# Shaping a nanobody against an HD/PDEase domain protein

The surface covered by this nanobody is a patch of helices and loops on an HD/PDEase domain-containing protein from Bacteroidota. One helical stretch displays acidic, basic and amide side chains, while the neighbouring surface mixes hydrophobic residues with polar groups. Every structure here is a computed model, and each verdict on binding comes from prediction rather than measurement.

Target sequence: MQVEQAGGFILDKIKKELPKHFHYHNADHALDVYTAAKQIAAGEGIIGDELELLLTAAYYHDSGFLFGQVNHEAGSCKNARQHLPDFGYTSDEIEQVCDIIMATKMPQNPHNHLGQIICDADLDYLGRNDFFILSKRLFSELVITDHLESELEWDRQQVKFLQSHHYFTQTALRLRAEGKNEHLKIITKKI

Starting nanobody: EVQLQASGGGLVQAGGSLRLSCAASGSSVDDLVMAWYRQSPGKERELVAKSSLGLTRYADSVKGRFTISNDAAKNTVDLQMNSLKPEDTAVYYCNAYPIYYALYLGSGGEVWGQGTQVTVSS

The predicted pose of the binder on its target:
């Protein structure tokens, strides 16, 4: 599996073809999730072919935004099936990548360890020091697409989401749970 | 899967009142952004009222006359329409999408109920 070549291909495709108003769901987010997945996987003891499948899924998981917003996880699997054969992936490896991608569909309900890792990686930022920077990018994206109208609405939605979210892996809990709880406290005071 | 069923339409005299109800299944109304839209023949569908996490918004043409409210016990969002005018005659549709800041652009998209006719006679 040529993970870095497959990843480079899809990141370049996203950079060239994705509409500019996606301030959050873009190539930088794919790299952010890749980096988080690598860190969490190390803490979870994931190596070899499983790590390669996970990191490929991280690169591809939001590539479906190229086809539109609805069911973008299925669109991401379409990109994986179309392009991964050119990078030395077997049909079985591609289907495992797609299973990991589908675990990112909200609400999160991962059925295996790699699914738990990608779900935690996808929302790693909730517990990080750059949370408010990335949250502001997502707010801007949602305003442009007419999904939000005010910061108060956004703050209330974030409180609801943070209250319902939980990290699945022991590694993500250790790294991120305290930071996430602190962010929840800060936003809760605003509403 | 979220499903919506609108009801409560009918014929009413100008100055009268009517209450529309939108029953949700598959999710709590408190987990949804809920809205009422209306469409008159030959016109585009327009927003009437929206409810999101205790925040409400109204079209200027209905402010002070219409009230949107959630009923958690019945799992409905209701539109109380007072001081009805002939101009309020339309098919009324309820609309919803999940309250997720990370997912508005992804999964669990927008759903529409079937319309209910409101006719206001002079």
């Amino acid at each position: 599996m040529q993970v870095e070549q497959a990843g480079g291909f899809i990141l370049d495709k996203i950079k060239k073809e994705l509409p500019k108003h996606f301030h959050y769901h873009n190539a930088d987010h794919a790299l952010d999730v890749y980096t988080a997945a690598k860190q969490i996987a190390a803490g979870e003891g994931i190596i070899g072919d499983e790590l390669e499948l996970l990191l490929t899924a991280a690169y591809y998981h939001d590539s479906g935004f190229l086809f539109g917003q609805v069911n973008h996880e299925a669109g991401s699997c379409k990109n994986a099936r179309q392009h991964l054969p050119d990078f030395g992936y077997t049909s079985d490896e591609i289907e495992q990548v797609c299973d990991i991608i589908m675990a990112t569909k909200m609400p999160q309900n991962p059925h295996n360890h790699l699914g738990q890792i990608i779900c935690d990686a996808d929302l790693d930022y909730l517990g990080r020091n750059d949370f408010f920077i990335l949250s502001k990018r997502l707010f801007s994206e949602l305003v442009i697409t007419d999904h939000l109208e005010s910061e108060l609405e956004w703050d209330r939605q974030q409180v609801k989401f943070l209250q319902s979210h939980h990290y699945f892996t022991q590694t993500a809990l250790r790294l991120r749970a305290e930071g996430k709880n602190e962010h929840l406290k800060i936003i809760t005071k605003k509403i | 899967e979220v499903q919506l069923q609108a009801s409560g339409g009918g014929l009413v005299q100008a100055g009268g009142s009517l209450r529309l109800s939108c029953a949700a299944s598959g999710s709590s109304v408190d987990d949804l952004v809920m809205a009422w839209y209306r469409q008159s023949p030959g016109k585009e569908r327009e927003l009437v009222a929206k409810s999101s996490l205790g925040l409400t918004r109204y079209a200027d043409s209905v402010k002070g006359r219409f009230t949107i409210s959630n009923d958690a016990a019945k799992n409905t969002v209701d539109l109380q329409m007072n001081s009805l005018k002939p101009e309020d005659t339309a098919v009324y549709y309820c609309n919803a999408y999940p309250i997720y800041y990370a997912l508005y652009l992804g999964s669990g998209g927008e759903v529409w109920g079937q319309g209910t006719q409101v006719t206001v006679s002079s």

Residues are numbered sequentially along each chain, not by an antibody scheme. At the start, the binder's CDR1 reaches target K160, its CDR2 lies along target E149 to Q157, and its CDR3 extends from target F161 to N71. Each design is compared with the parent sequence, the best one found up to that point.

## 1. L53→V + Y100→G + G106→Y

In CDR2, L53 rests on target R156 and Q157. In CDR3, Y100 lies against target F161, and G106 makes a backbone hydrogen bond with target N71.

This design ranks better and becomes the parent sequence. V53 keeps the leucine's contacts and adds target E153, while the G100 backbone bonds to target Q157. Y106 retains the N71 bond, packs against target H25, F65 and Q69, and hydrogen-bonds to target E141 and H72. A ring with a polar tip plausibly suits this mixed pocket, although the three swaps share the credit.

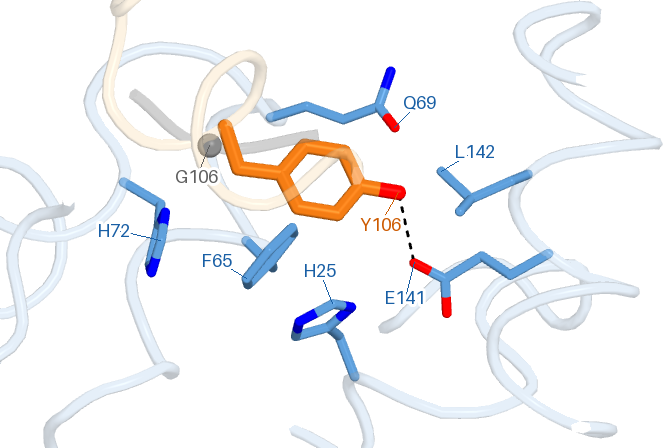
The G106→Y swap near target H25, F65, Q69 and E141, with the old side chain gray, the new one orange and target residues blue. Only one of the repeated predictions is pictured each time, with dashes for its possible hydrogen bonds; the text counts only contacts that most of the models share.

## 2. L103→I

L103, in CDR3, only grazes target H25 and M106. With isoleucine the ranking is about the same, and the parent sequence stays. I103 settles against H25, but rearranging a similarly sized hydrocarbon at this light contact seems to matter little.

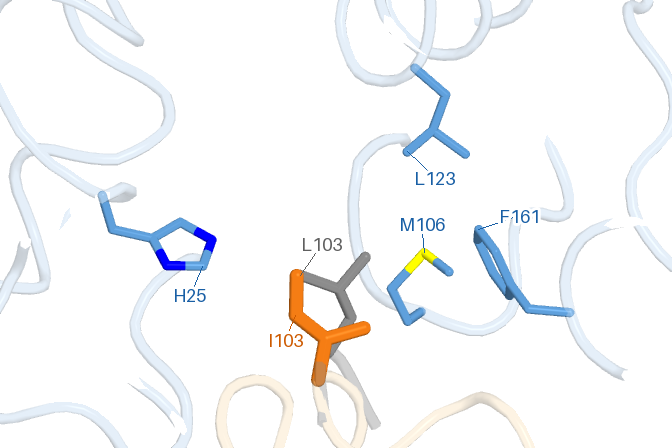
L103→I beside target H25, M106, L123 and F161.

## 3. S52→I + L55→P

Both positions are in CDR2. S52 hydrogen-bonds to target E153 and Q157, and L55 leans on target L152 and E153.

The pair ranks far worse, and no reliable pose emerges. Isoleucine lacks serine's hydroxyl and proline constrains the backbone, so either could disturb the loop's fit against the helix.

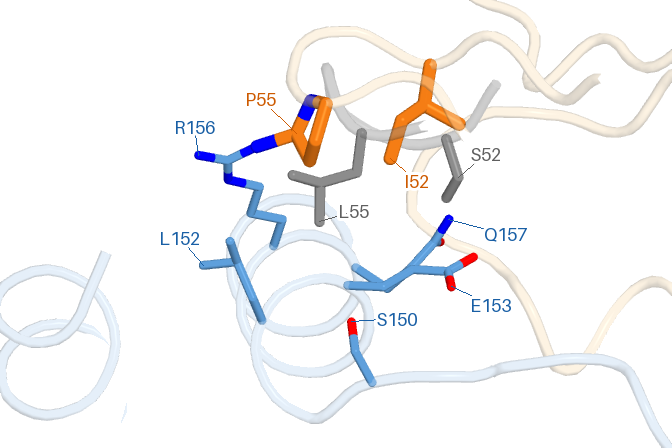
S52→I + L55→P near target L152, E153, R156 and Q157.

## 4. L55→G + L103→Y

Here L55 again starts against target L152 and E153, with L103 at the edge of target H25 and M106.

The result ranks far worse. Y103 reaches target L138, W154, Q158 and F161, but G55 holds no lasting contact. Binder K50 also loses its salt bridge to target E153, and S52 and V53 lose hydrogen bonds to target Q157 and R156. A loosened CDR2 may outweigh the added packing, though either swap could be responsible.

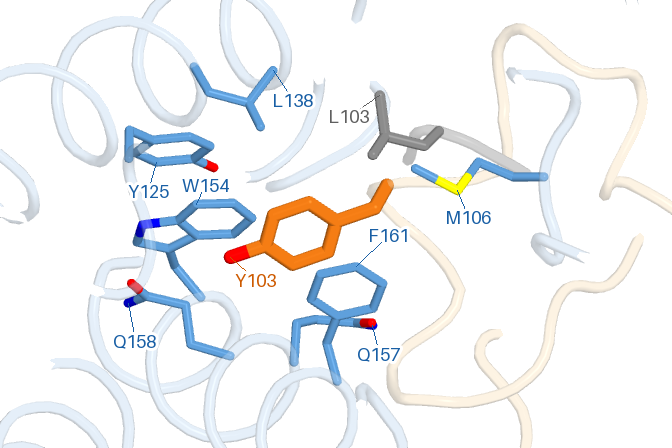
L103→Y among target L138, W154, Q158 and F161.

## 5. L103→Y + S107→M

L103 is in light contact with the target, while S107, further along CDR3, hydrogen-bonds to target E73 and to target K105 and M106.

This combination ranks worse. Y103 again finds target L138, W154 and F161, but M107 merely brushes target N71. Losing serine's polar network is a likely cost. Tyrosine at 103 may also contribute, since both designs carrying it fall behind.

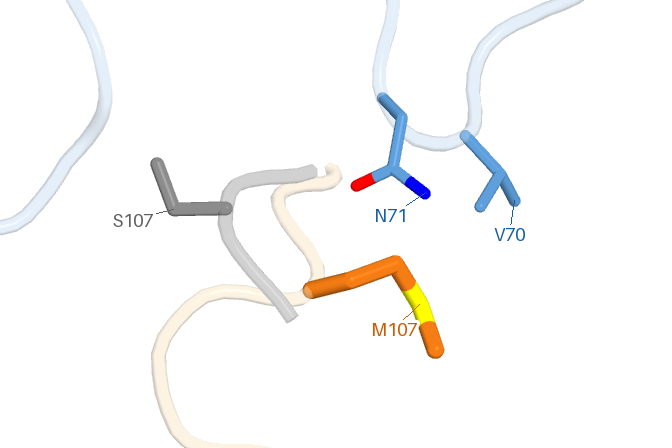
S107→M near target V70 and N71, with the parent binder laid onto the new pose.

## 6. V53→L + G100→Y + Y101→R

V53 sits on target E153, R156 and Q157. In CDR3, the G100 backbone bonds to target Q157, and Y101 rests on target F161.

Together the swaps rank far worse. L53 lacks the E153 contact, Y100 lies against target K160 and F161, and R101 points to target H147. Binder S52 loses its bond to Q157. Arginine may be a poor replacement for a ring beside F161, but its effect cannot be separated from the two reversions.

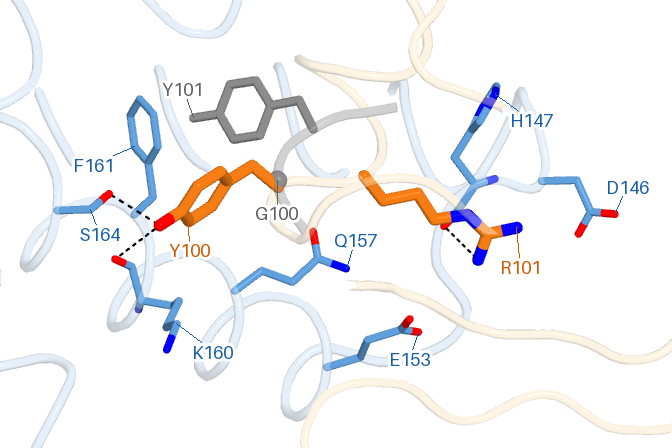
G100→Y + Y101→R near target H147, Q157, K160 and F161, with the parent binder laid onto the new pose.

## 7. V53→W + Y104→F

V53 nestles against target E153, R156 and Q157, and Y104 in CDR3 covers target M106 and P107.

The design ranks worse than its parent. W53 packs on target R156 and K160, leaving E153 and Q157, and binder S52 again loses its Q157 bond. F104 touches target M106, L123 and F161. The bulky indole may fit the helix less closely than valine, though the second swap clouds that reading.

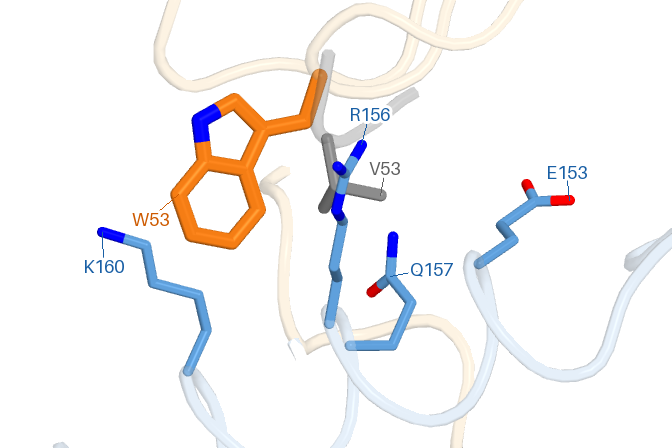
V53→W beside target E153, R156, Q157 and K160.

## 8. V53→Y + G54→F

Next to V53 and its contacts on the target helix, binder G54 barely reaches target R156.

With both replaced, the design ranks far worse and yields no trustworthy pose. Two adjacent rings could crowd the helix, and the CDR2 turn may need glycine's backbone freedom.

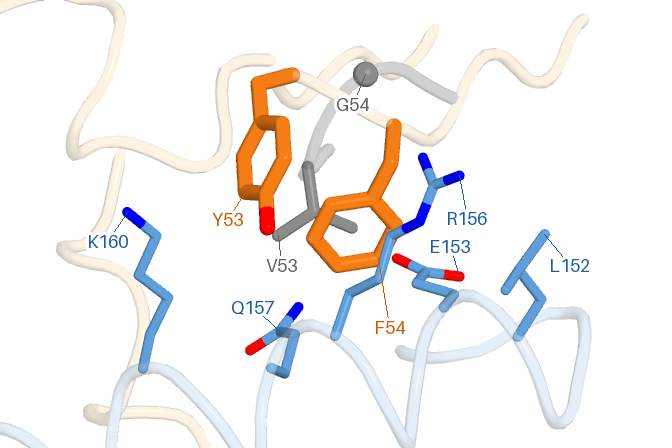
V53→Y + G54→F near target E153, R156, Q157 and K160, with the variant laid onto the parent's pose.

## 9. I99→R

I99, in CDR3, packs against target K160. Arginine here ranks far worse, with the binder's placement left uncertain. A long, positive side chain near target K160 and R156 probably brings repulsion where isoleucine offers neutral packing.

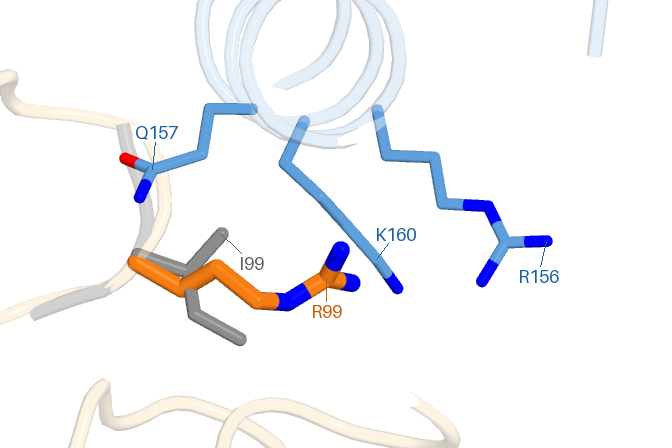
I99→R near target R156, Q157 and K160, with the variant laid onto the parent's pose.

## 10. D31→N

D31 in CDR1 forms a salt bridge with target K160 in the starting model but has no persistent contact in the parent sequence. The swap leaves the ranking essentially unchanged and is not kept. N31 is equally detached, suggesting that the charge contributes little in this setting.

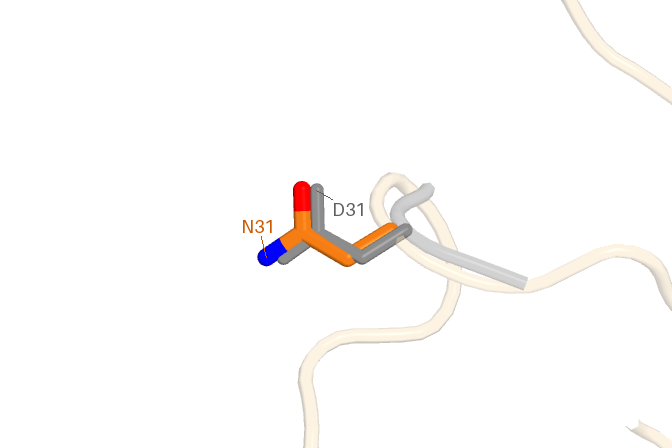
D31→N, with no target residue close enough to be drawn.

## 11. V53→L + Y106→I

V53 touches target E153, R156 and Q157. Y106 packs against target H25, F65 and Q69 and hydrogen-bonds to target N71, H72 and E141.

This design ranks far worse. L53 gives up the E153 contact, and I106 only skims target H72. Binder S107 also loses its bonds to target K105 and M106. The extent of these losses points to tyrosine as an anchor for this end of CDR3, although position 53 changes too.

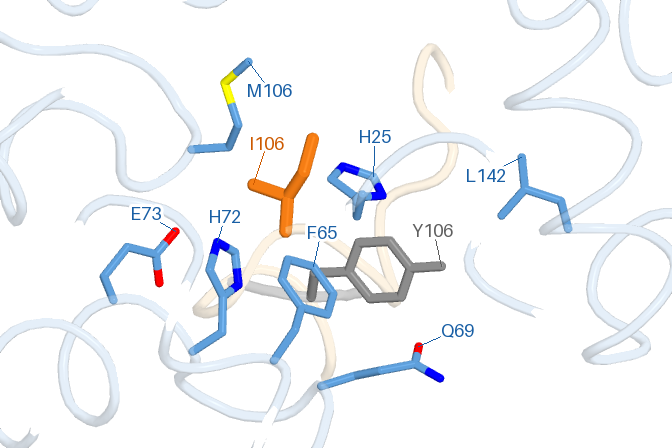
Y106→I among target H25, F65, Q69, H72 and E73.

## 12. Y104→H

Y104 lies over target M106 and P107. Histidine ranks about level with it, so the parent sequence is retained. H104 keeps only the M106 contact, which suggests that the full tyrosine side chain is dispensable.

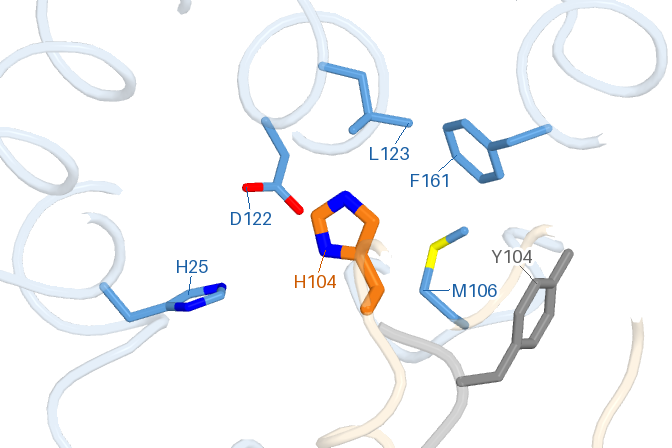
Y104→H near target H25, M106, L123 and F161, with the parent binder laid onto the new pose.

## 13. Y101→L + Y104→V

These CDR3 tyrosines rest on target F161 and on target M106 and P107, respectively.

The double swap ranks better and is carried forward as the new parent sequence. L101 still packs on F161, and V104 on M106. Smaller aliphatic groups may sit more comfortably on this hydrophobic surface, but the contacts do not clearly explain the gain or assign it to either swap.

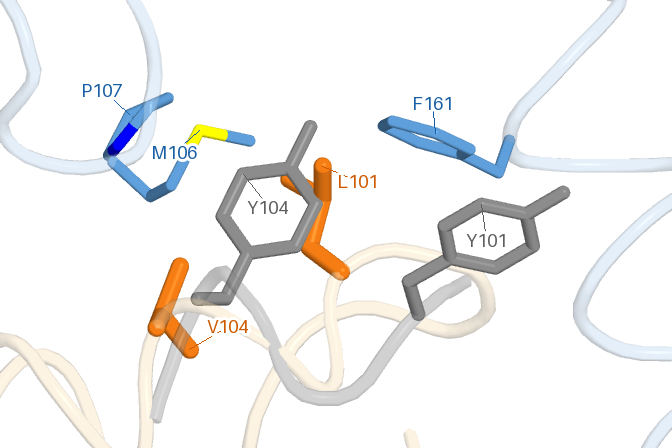
Y101→L + Y104→V near target M106, P107 and F161, with the previous binder laid onto the new pose.

## 14. L55→R

L55 packs against target L152 and E153. On its own, this swap ranks far worse. R55 hardly touches L152 and forms no salt bridge with the nearby glutamate. Taken with the proline and glycine designs, this suggests that the site needs leucine's hydrophobic reach.

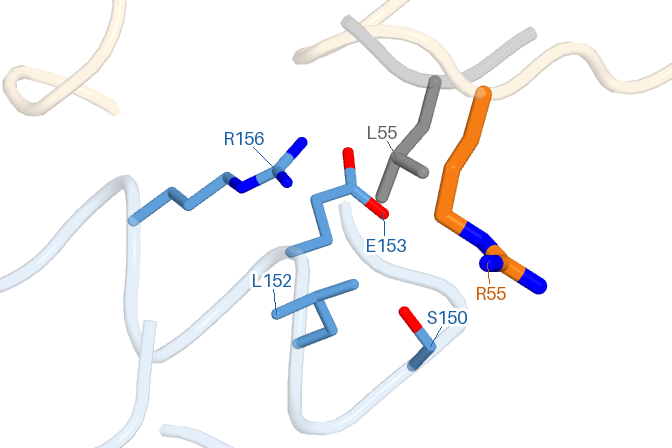
L55→R beside target S150, L152, E153 and R156.

## 15. S52→Y

S52 tucks against target E153 and hydrogen-bonds to it and to target Q157.

Tyrosine ranks far worse. It packs on target E153, R156 and Q157 and bonds to the helix backbone, but serine's bond to E153 is gone and binder V53 no longer packs there. As with isoleucine, a larger residue probably cannot reproduce the close polar fit.

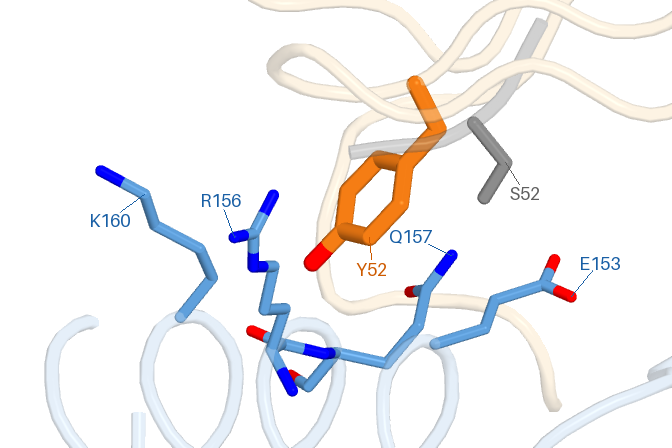
S52→Y against target E153, R156, Q157 and K160.

## 16. G100→Q

G100 meets the target only through a backbone hydrogen bond to Q157.

Glutamine ranks better, and the swap is kept. In place of that bond, Q100 packs against target M106, P107 and F161. Binder D30 gains a backbone bond to target K160, and binder L55 regains target R156. A slender, flexible side chain may bridge surfaces that glycine cannot reach and that tyrosine, in earlier backgrounds, does not span.

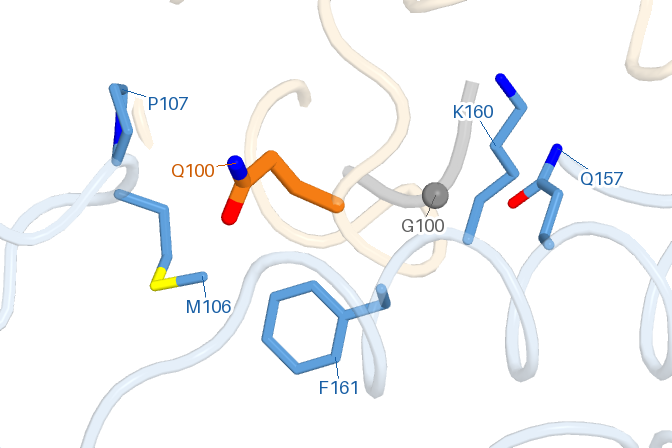
G100→Q among target M106, P107, Q157, K160 and F161.

## The resulting nanobody

Design 16 is the best overall. It carries L53→V + Y100→Q + Y101→L + Y104→V + G106→Y, ranks far better than the start and has a confidently predicted interface.

Final sequence: EVQLQASGGGLVQAGGSLRLSCAASGSSVDDLVMAWYRQSPGKERELVAKSSVGLTRYADSVKGRFTISNDAAKNTVDLQMNSLKPEDTAVYYCNAYPIQLALVLYSGGEVWGQGTQVTVSS

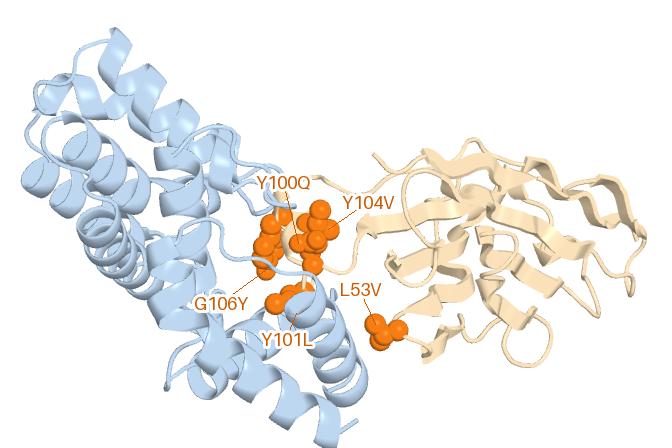
The whole final complex, with the target pale blue, the binder pale orange and side chains that differ from the start as orange spheres.

## What this target wants from a binder

Along the target helix bearing L152, E153, R156 and Q157, the predictions favor a compact CDR2: a small hydrogen-bonding serine at 52, valine at 53 beside glycine at 54, and leucine at 55. Binder K50 and R57 supply salt bridges to target E153 and E149, though neither is varied here.

In CDR3, they favor isoleucine at 99 against target K160, glutamine at 100 between target M106 and F161, and modest aliphatic side chains at 101, 103 and 104. Tyrosine at 106 offers both a ring for target H25 and F65 and a hydroxyl for target E141, while serine at 107 bonds to target E73 and the nearby loop. Binder positions 31 and 104 appear relatively tolerant.

The models argue against arginine at 55 or 99 and bulk at 52. Less certainly, because the swaps come in combination, they disfavor rings at 53, 54 and 103, arginine at 101, and removing the hydroxyl-bearing residues at 106 and 107. Extra packing does not reliably improve predicted binding when it comes at the expense of close polar contacts.